# Nanobody substitutions against a Sphingomonas LprI family protein

The target is a lysozyme inhibitor LprI family protein from Sphingomonas.

Target sequence: MIWLALFLAQADGVERTKEDEAFCSSDKSGQPYRFCMADREHARAERQLVVAFARARRAAVEQKRRIDAFRRSTGDVTLLGNPMLVLETSQRVWERSFRADCHLLGLASATGNAGTEGVTASLKCEVDRIQQRVQFLEQAF

Starting nanobody, numbered sequentially along the chain: DVQLQASGGGSVQAGGSLRLSCVASQNISIFNRLGWYRQVPGSQRERVALIVLGSTLYAGSVEGRFTISRDNAKNSIYLQMNNLKPEDSAVYYCRAEGLDAYWGQGTQVTVSS

Here is the predicted structure of the unmutated complex.
């Protein structure tokens, strides 16, 4: 089971990489190519995040309904929070964190008068953080 | 809170030019990234051009035809679009990123054959 899932994920990754290479057909040794490749991976990660957050939001709505029903049936007012509000706050705090970190990494990776290596580093930093967030959102509910 | 107002879209024949403008309600010098994105109905939003860390970067499909620029005194971001093609038809959105990110409302660009 785990091996089949990992194999299918790897096969999908190879397919997406080949599609990106075809789309980013300029000089493969140059900065425009590296930027194009990083941007496509980042755009894909952002789309995955949109999907993961939408699913988490639906789960948070359902959890709020369960909390409200429990409060009504027991009269218990000790239950905390609005899971939708907490989810939105968690997302905003996370977004600020990775933007700050990845901006810092971009500055640390920039050399001389050109920031293209810094830009690529920043985008890859964001891809990593977004993929970790997607995994968290999928597992939290 | 920062508001972005995008304008300058319209209809043009293939080969034509348009200049998009995005005016911010606050000083844009505080943002780490400024960019233009576009979206075709039914598809996800794609990056077109960025200003980041003193550099300008472009999607391969627009490189050489589009130029992103900024004017800090006017709190404005621009996208000069030359040699437009039908595949450039989309809603164009400006974006400003610092600690938080803000989007403009979008401006329609339609390029006819």
């Amino acid at each position: 089971m785990i091996w089949l899932a990992l194999f299918l994920a790897q096969a999908d990754g190879v397919e997406r990489t080949k599609e990106d290479e075809a789309f980013c057909s300029s000089d493969k040794s140059g900065q425009p190519y590296r930027f194009c490749m990083a941007d496509r991976e980042h755009a894909r990660a952002e789309r995955q995040l949109v999907v993961a957050f939408a699913r988490a939001r639906r789960a948070a709505v359902e959890q709020k309904r369960r909390i409200d029903a429990f409060r009504r049936s027991t009269g218990d007012v000790t239950l905390l929070g609005n899971p939708m509000l907490v989810l939105e706050t968690s997302q905003r705090v996370w977004e600020r964190s990775f933007r700050a970190d990845c901006h810092l990494l971009g500055l640390a990776s920039a050399t001389g008068n050109a920031g293209t290596e810094g830009v690529t580093a920043s985008l890859k930093c964001e891809v990593d953080r977004i993929q970790q967030r997607v995994q968290f959102l999928e597992q939290a509910f | 809170d920062v508001q972005l107002q995008a304008s300058g879209g319209g209809s043009v024949q293939a080969g034509g030019s348009l200049r998009l403008s995005c005016v911010a309600s606050q000083n844009i010098s505080i943002f780490n990234r400024l960019g233009w994105y576009r979206q075709v109905p039914g598809s996800q939003r794609e990056r077109v051009a960025l200003i980041v860390l003193g550099s300008t970067l472009y999607a391969g499909s627009v490189e050489g035809r589009f130029t992103i620029s900024r004017d800090n005194a006017k709190n404005s971001i621009y996208l000069q679009m030359n040699n437009l093609k039908p595949e450039d038809s989309a809603v164009y959105y400006c974006r400003a990123e610092g600690l938080d990110a803000y989007w403009g409302q979008g401006t329609q660009v339609t390029v006819s054959s």

All structures here are predicted, and every binding outcome is computed from them rather than measured.

## S55->G + L99->I

S55->G + L99->I is predicted to diminish binding sharply. In the starting design, CDR2's S55 hydrogen-bonds to the backbone of target G115, while CDR3's L99 packs against target R96 and makes a backbone hydrogen bond to target R99. The candidate cannot be placed reliably, so neither substitution can be singled out.

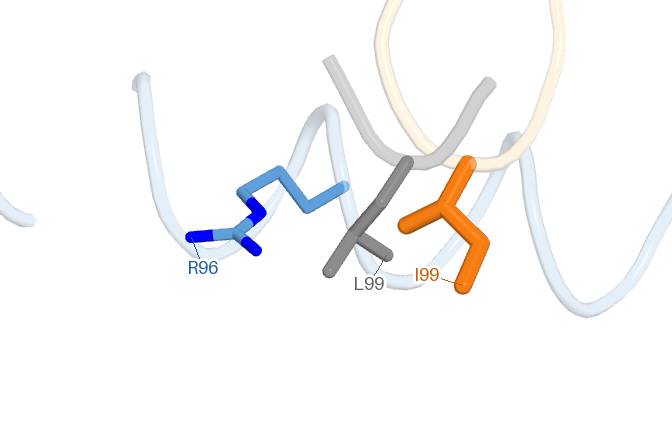
L99->I beside target R96, with the old side chain gray, the new one orange and target residues blue. Dashes in these pictures mark polar contacts in a single prediction; the text goes by what most predictions agree on, which may be fewer bonds.

## Y58->F + R95->D

Y58->F + R95->D scores about level with the parent sequence and is not kept. CDR2 position 58 has no consistent target contact with either ring. The charge reversal in CDR3 removes a like-charge approach to target R99, but D95 finds no stable partner and the nanobody docks differently.

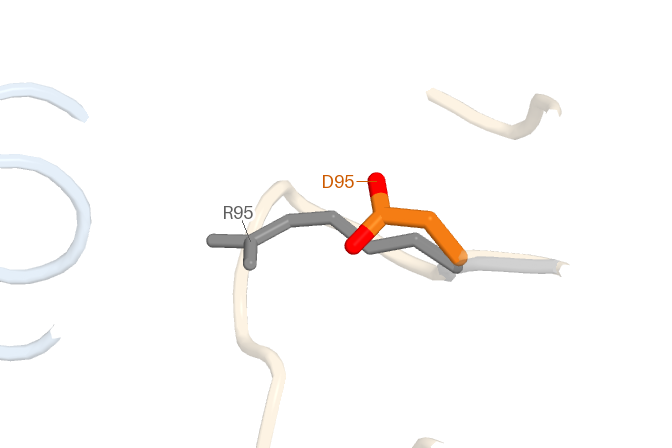
R95->D, with the old binder laid onto the new pose and no target residue near enough to draw.

## V52->F

V52->F is predicted to boost binding. Valine at this CDR2 position packs against target V119; phenylalanine also reaches S122, suggesting that the larger ring covers this helical surface better. Elsewhere, binder E97 gains a salt bridge to target R99, while binder R47 loses its bonds to target H42 and E46. This candidate becomes the parent sequence.

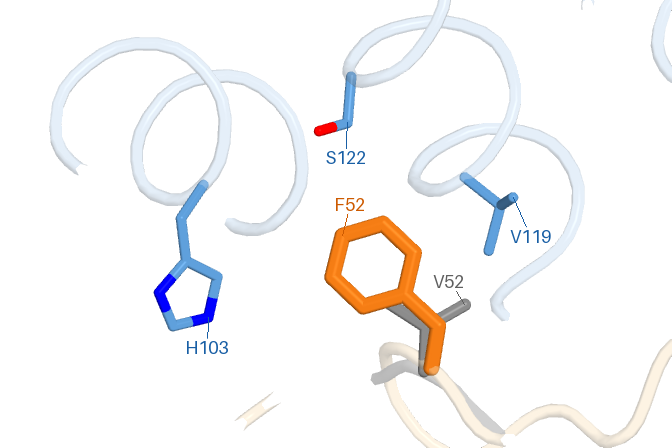
V52->F with target H103, V119 and S122.

## N32->H + L53->M

N32->H + L53->M is expected to be a much weaker binder. In CDR1, histidine still packs against target H103 but lacks asparagine's hydrogen bond to it. In CDR2, leucine lies against target G106, L107, G118 and V119, whereas the more flexible methionine retains only L107. Either loss could contribute.

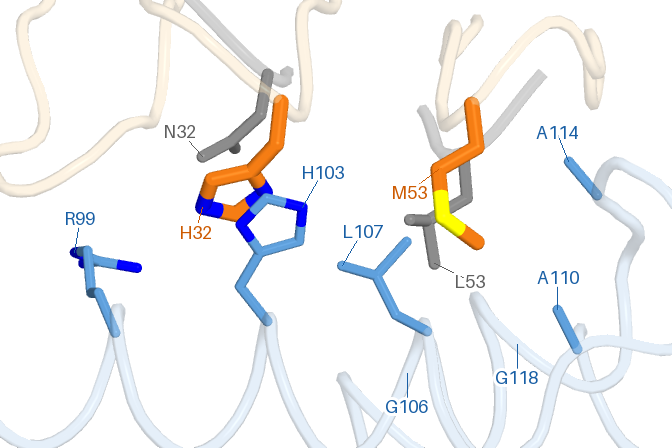
N32->H + L53->M among target residues including H103, G106, L107 and G118.

## N32->L + G98->Y

N32->L + G98->Y underperforms the parent sequence in silico. Leucine rests against target H103, but its side chain cannot hydrogen-bond. In CDR3, G98 only grazes target R99, and the bulky tyrosine adds little beyond brushing H103. Binder E97 also trades its salt bridge with target R99 for a hydrogen bond to H103, possibly a poor exchange.

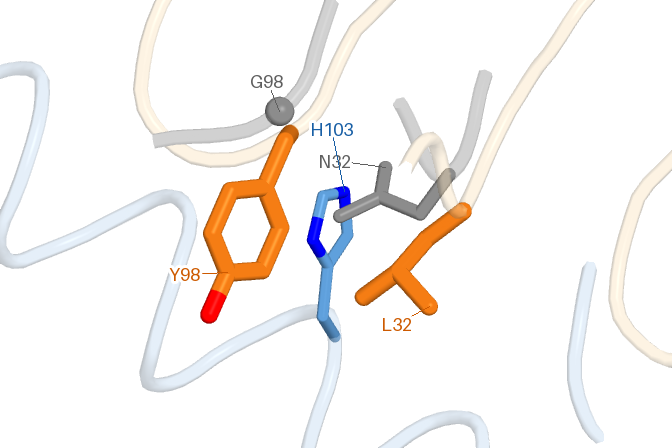
N32->L + G98->Y around target H103.

## R33->L + D100->Y

R33->L + D100->Y scores far below the parent sequence. The substitutions remove the charges that pair CDR1's R33 with target E126 and CDR3's D100 with target R96. No dependable complex emerges, which suggests that at least one of these salt bridges helps position the nanobody.

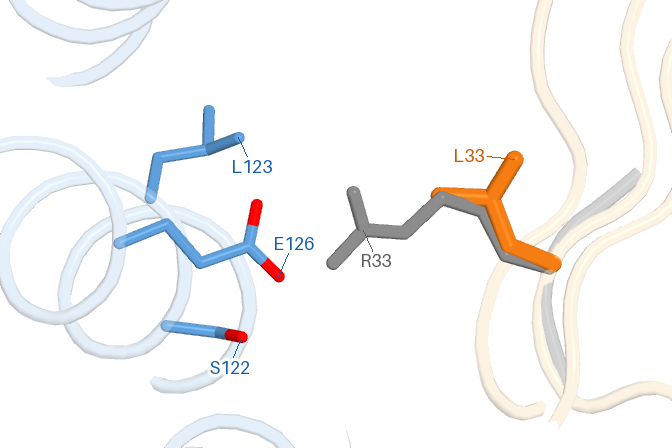
R33->L, laid onto the earlier design's pose, with target S122, L123 and E126.

## R33->Y + L99->N

A large drop in binding is predicted for R33->Y + L99->N. Tyrosine cannot reproduce the salt bridge to target E126, and asparagine offers less nonpolar surface than the leucine that lies along target R96. The docking is again too uncertain to show new contacts or to separate the two effects.

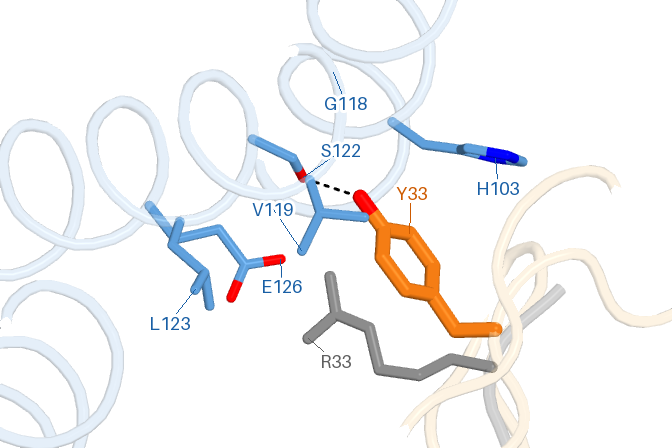
R33->Y with target residues including S122, L123 and E126.

## S55->V + L57->F

S55->V + L57->F outperforms the parent sequence in silico. Valine gives up serine's hydrogen bond to target G115 and instead packs against G115 and V119. Phenylalanine keeps leucine's contacts with target F35 and V119 and adds P32. Binder F52 now reaches target L123, and binder L99 reaches target A100.

Broader nonpolar contact plausibly outweighs the losses, which include binder N32's hydrogen bond to target H103. Both substitutions carry forward.

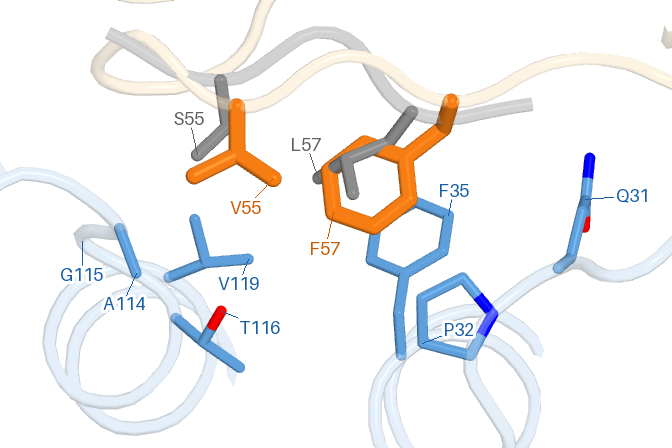
S55->V + L57->F with target residues including P32, F35, G115 and V119.

## A101->K

A101->K leaves predicted binding essentially unchanged. Alanine at this CDR3 position hardly meets target R99. Lysine forms a salt bridge with target E46, but also packs against the like-charged R99, and the shifted pose costs binder F57 its contact with target P32. Gains and losses may cancel, and the parent sequence stays.

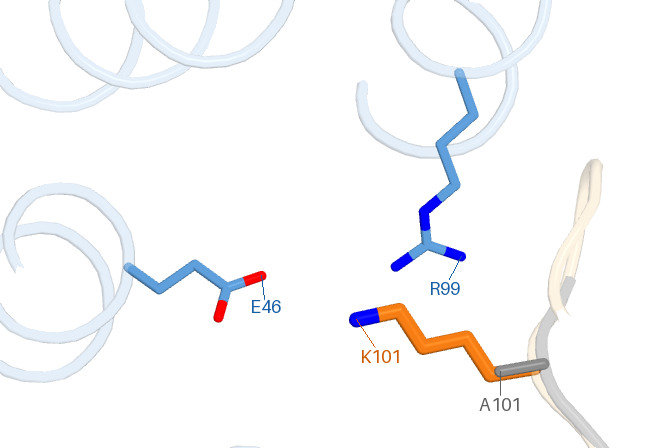
A101->K with target E46 and R99, the old binder laid onto the new pose.

## L53->V

L53->V is expected to be a weaker binder. Leucine now contacts target G106, G118 and V119, while the shorter valine meets only L107. As the pose moves, binder F52 loses target L123 and binder V55 loses target V119. Leucine's reach and shape seem to help seat the surrounding CDR2 residues.

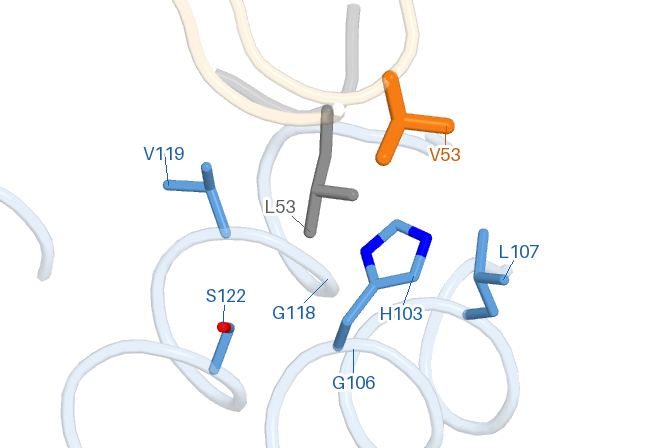
L53->V among target residues including G106, L107, G118 and V119.

## L99->G

L99->G scores far below the parent sequence. Leucine packs against target R96 and A100, with its backbone hydrogen-bonded to target R99. Glycine merely skims E95, R96 and R99, and the pose shifts. Losing the side chain probably removes an anchor and loosens the loop. Made alone, this substitution shows that position 99 matters in the predictions.

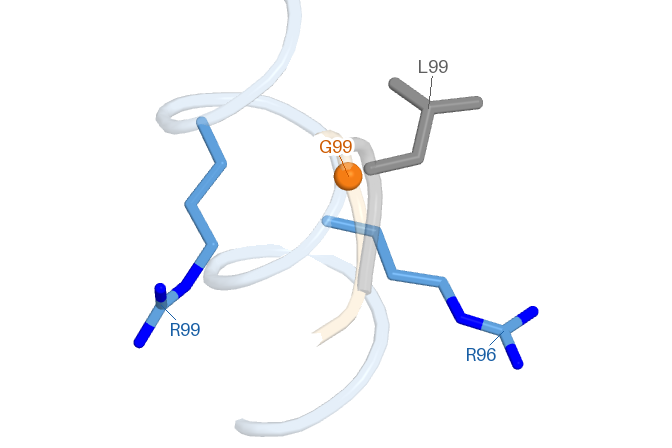
L99->G with target R96 and R99, the old binder laid onto the new pose.

## L53->I + L99->N

L53->I + L99->N is predicted to diminish binding greatly. I53 keeps target G106 but loses G118 and V119. N99 keeps target A100 but loses the packing on R96 and the backbone bond to R99. Their shares are unknown, though both results suggest a need for leucine's particular shape, since even its isomer makes less contact at 53.

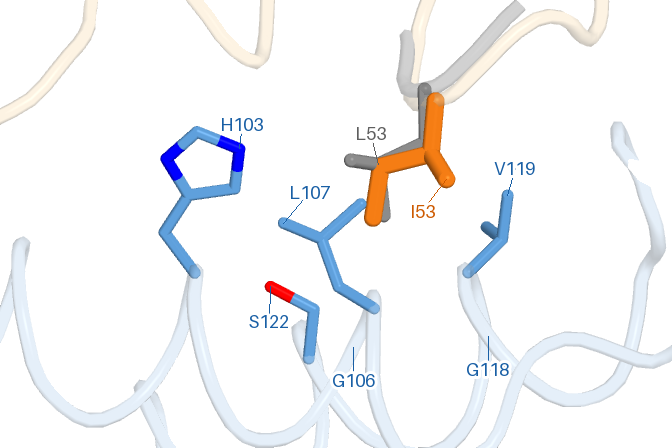
L53->I among target residues including G106, G118 and V119.

## G98->F + A101->D

G98->F + A101->D underperforms in silico. Unlike glycine, F98 packs against target A100 and H103, while D101, like alanine, only brushes target R99 and forms no salt bridge. Binder Y58 and E63 lose their contacts with target Q31 and S29. The contacts give no clear explanation, though an aromatic ring at 98 may restrict a loop conformation that glycine allows.

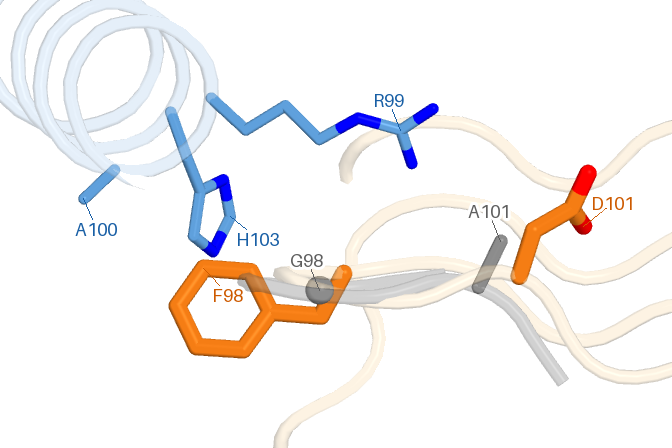
G98->F + A101->D with target R99, A100 and H103.

## L50->H + F57->L

L50->H + F57->L is expected to be a stronger binder. In CDR2, L50 scarcely reaches target F35, whereas histidine hydrogen-bonds to D39. The restored L57 gives up phenylalanine's contacts with target P32 and V119, keeps F35 and adds D39.

The pose shifts, and the framework gains hydrogen bonds from Y37 to target E46 and from Q44 to the backbone of target R47. This polar network may explain the gain, though neither substitution is tested alone. The candidate becomes the parent sequence.

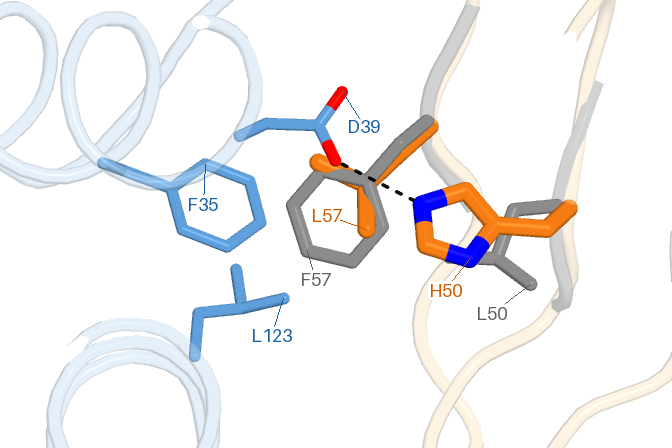
L50->H + F57->L with target F35, D39 and L123, the old binder laid onto the new pose.

## V55->I

V55->I scores on a par with the parent sequence. Both branched, nonpolar side chains pack against target F35 and V119, so the extra carbon appears to be tolerated without adding anything useful. Valine stays.

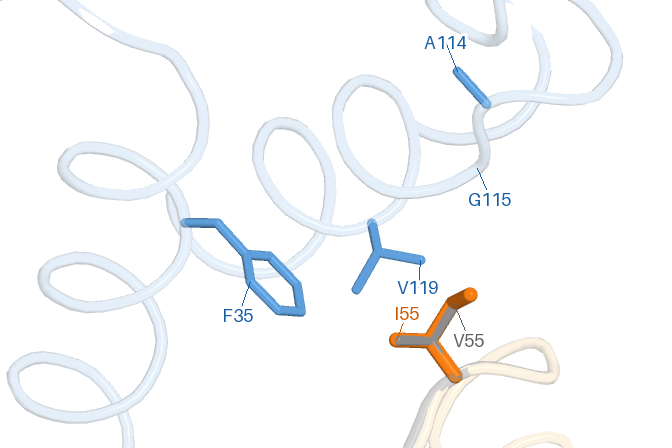
V55->I with target F35, A114, G115 and V119.

## L57->R

L57->R is expected to be a far weaker binder. Arginine retains leucine's packing on target F35 and D39 and adds C36, yet makes no salt bridge with D39. Binder Q44 also stops packing against target R47. An unpaired charge beside F35 is a plausible cost at a position where leucine and phenylalanine are both accommodated.

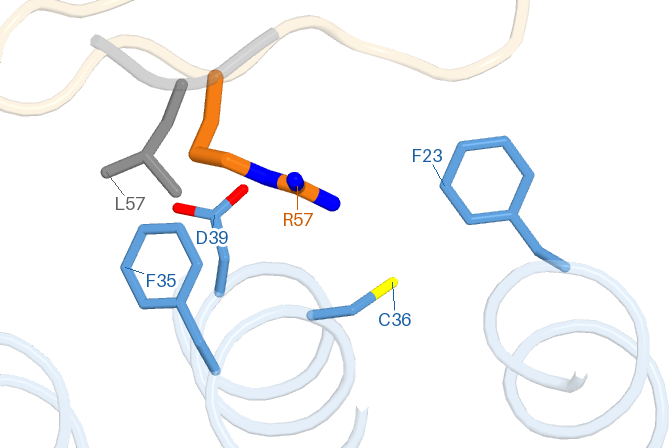
L57->R with target F23, F35, C36 and D39.

## The resulting design

The best design overall is the L50->H + F57->L candidate, which scores far above the start and has a confidently predicted interface. Its net substitutions are L50->H + V52->F + S55->V, with position 57 back at leucine.

Final sequence: DVQLQASGGGSVQAGGSLRLSCVASQNISIFNRLGWYRQVPGSQRERVAHIFLGVTLYAGSVEGRFTISRDNAKNSIYLQMNNLKPEDSAVYYCRAEGLDAYWGQGTQVTVSS

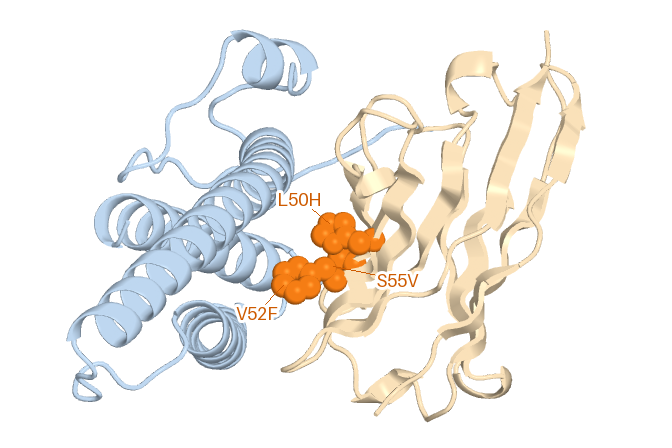
The final complex, with the target pale blue, the binder pale orange and side chains that differ from the start as orange spheres.

## What the predictions favor

The predictions favor a nonpolar CDR2 face over target F35, V119, S122 and L123: phenylalanine at binder position 52, valine or isoleucine at 55, and a hydrophobic residue at 57, with leucine in the best design. They also favor leucine at 53, now against target H103, and at 99, where it packs on target A100 and its backbone bonds to target R99.

Around this packing, the favored design supplies polar partners. Binder H50, Y37 and R47 engage the target's acidic D39 and E46, and binder N32 hydrogen-bonds to target H103. Binder R33, E97 and D100 form salt bridges with target E126, R99 and R96, respectively. Keeping N32, R33 and D100 looks prudent, although they are only ever replaced alongside another substitution.

The clearest things to avoid are glycine at binder position 99, valine at 53 and arginine at 57. Other replacements at 53 and 99, and aromatic rings at 98, also fare poorly, though only in pairs. Charge changes at 95 and 101 bring no predicted gain in the candidates that carry them.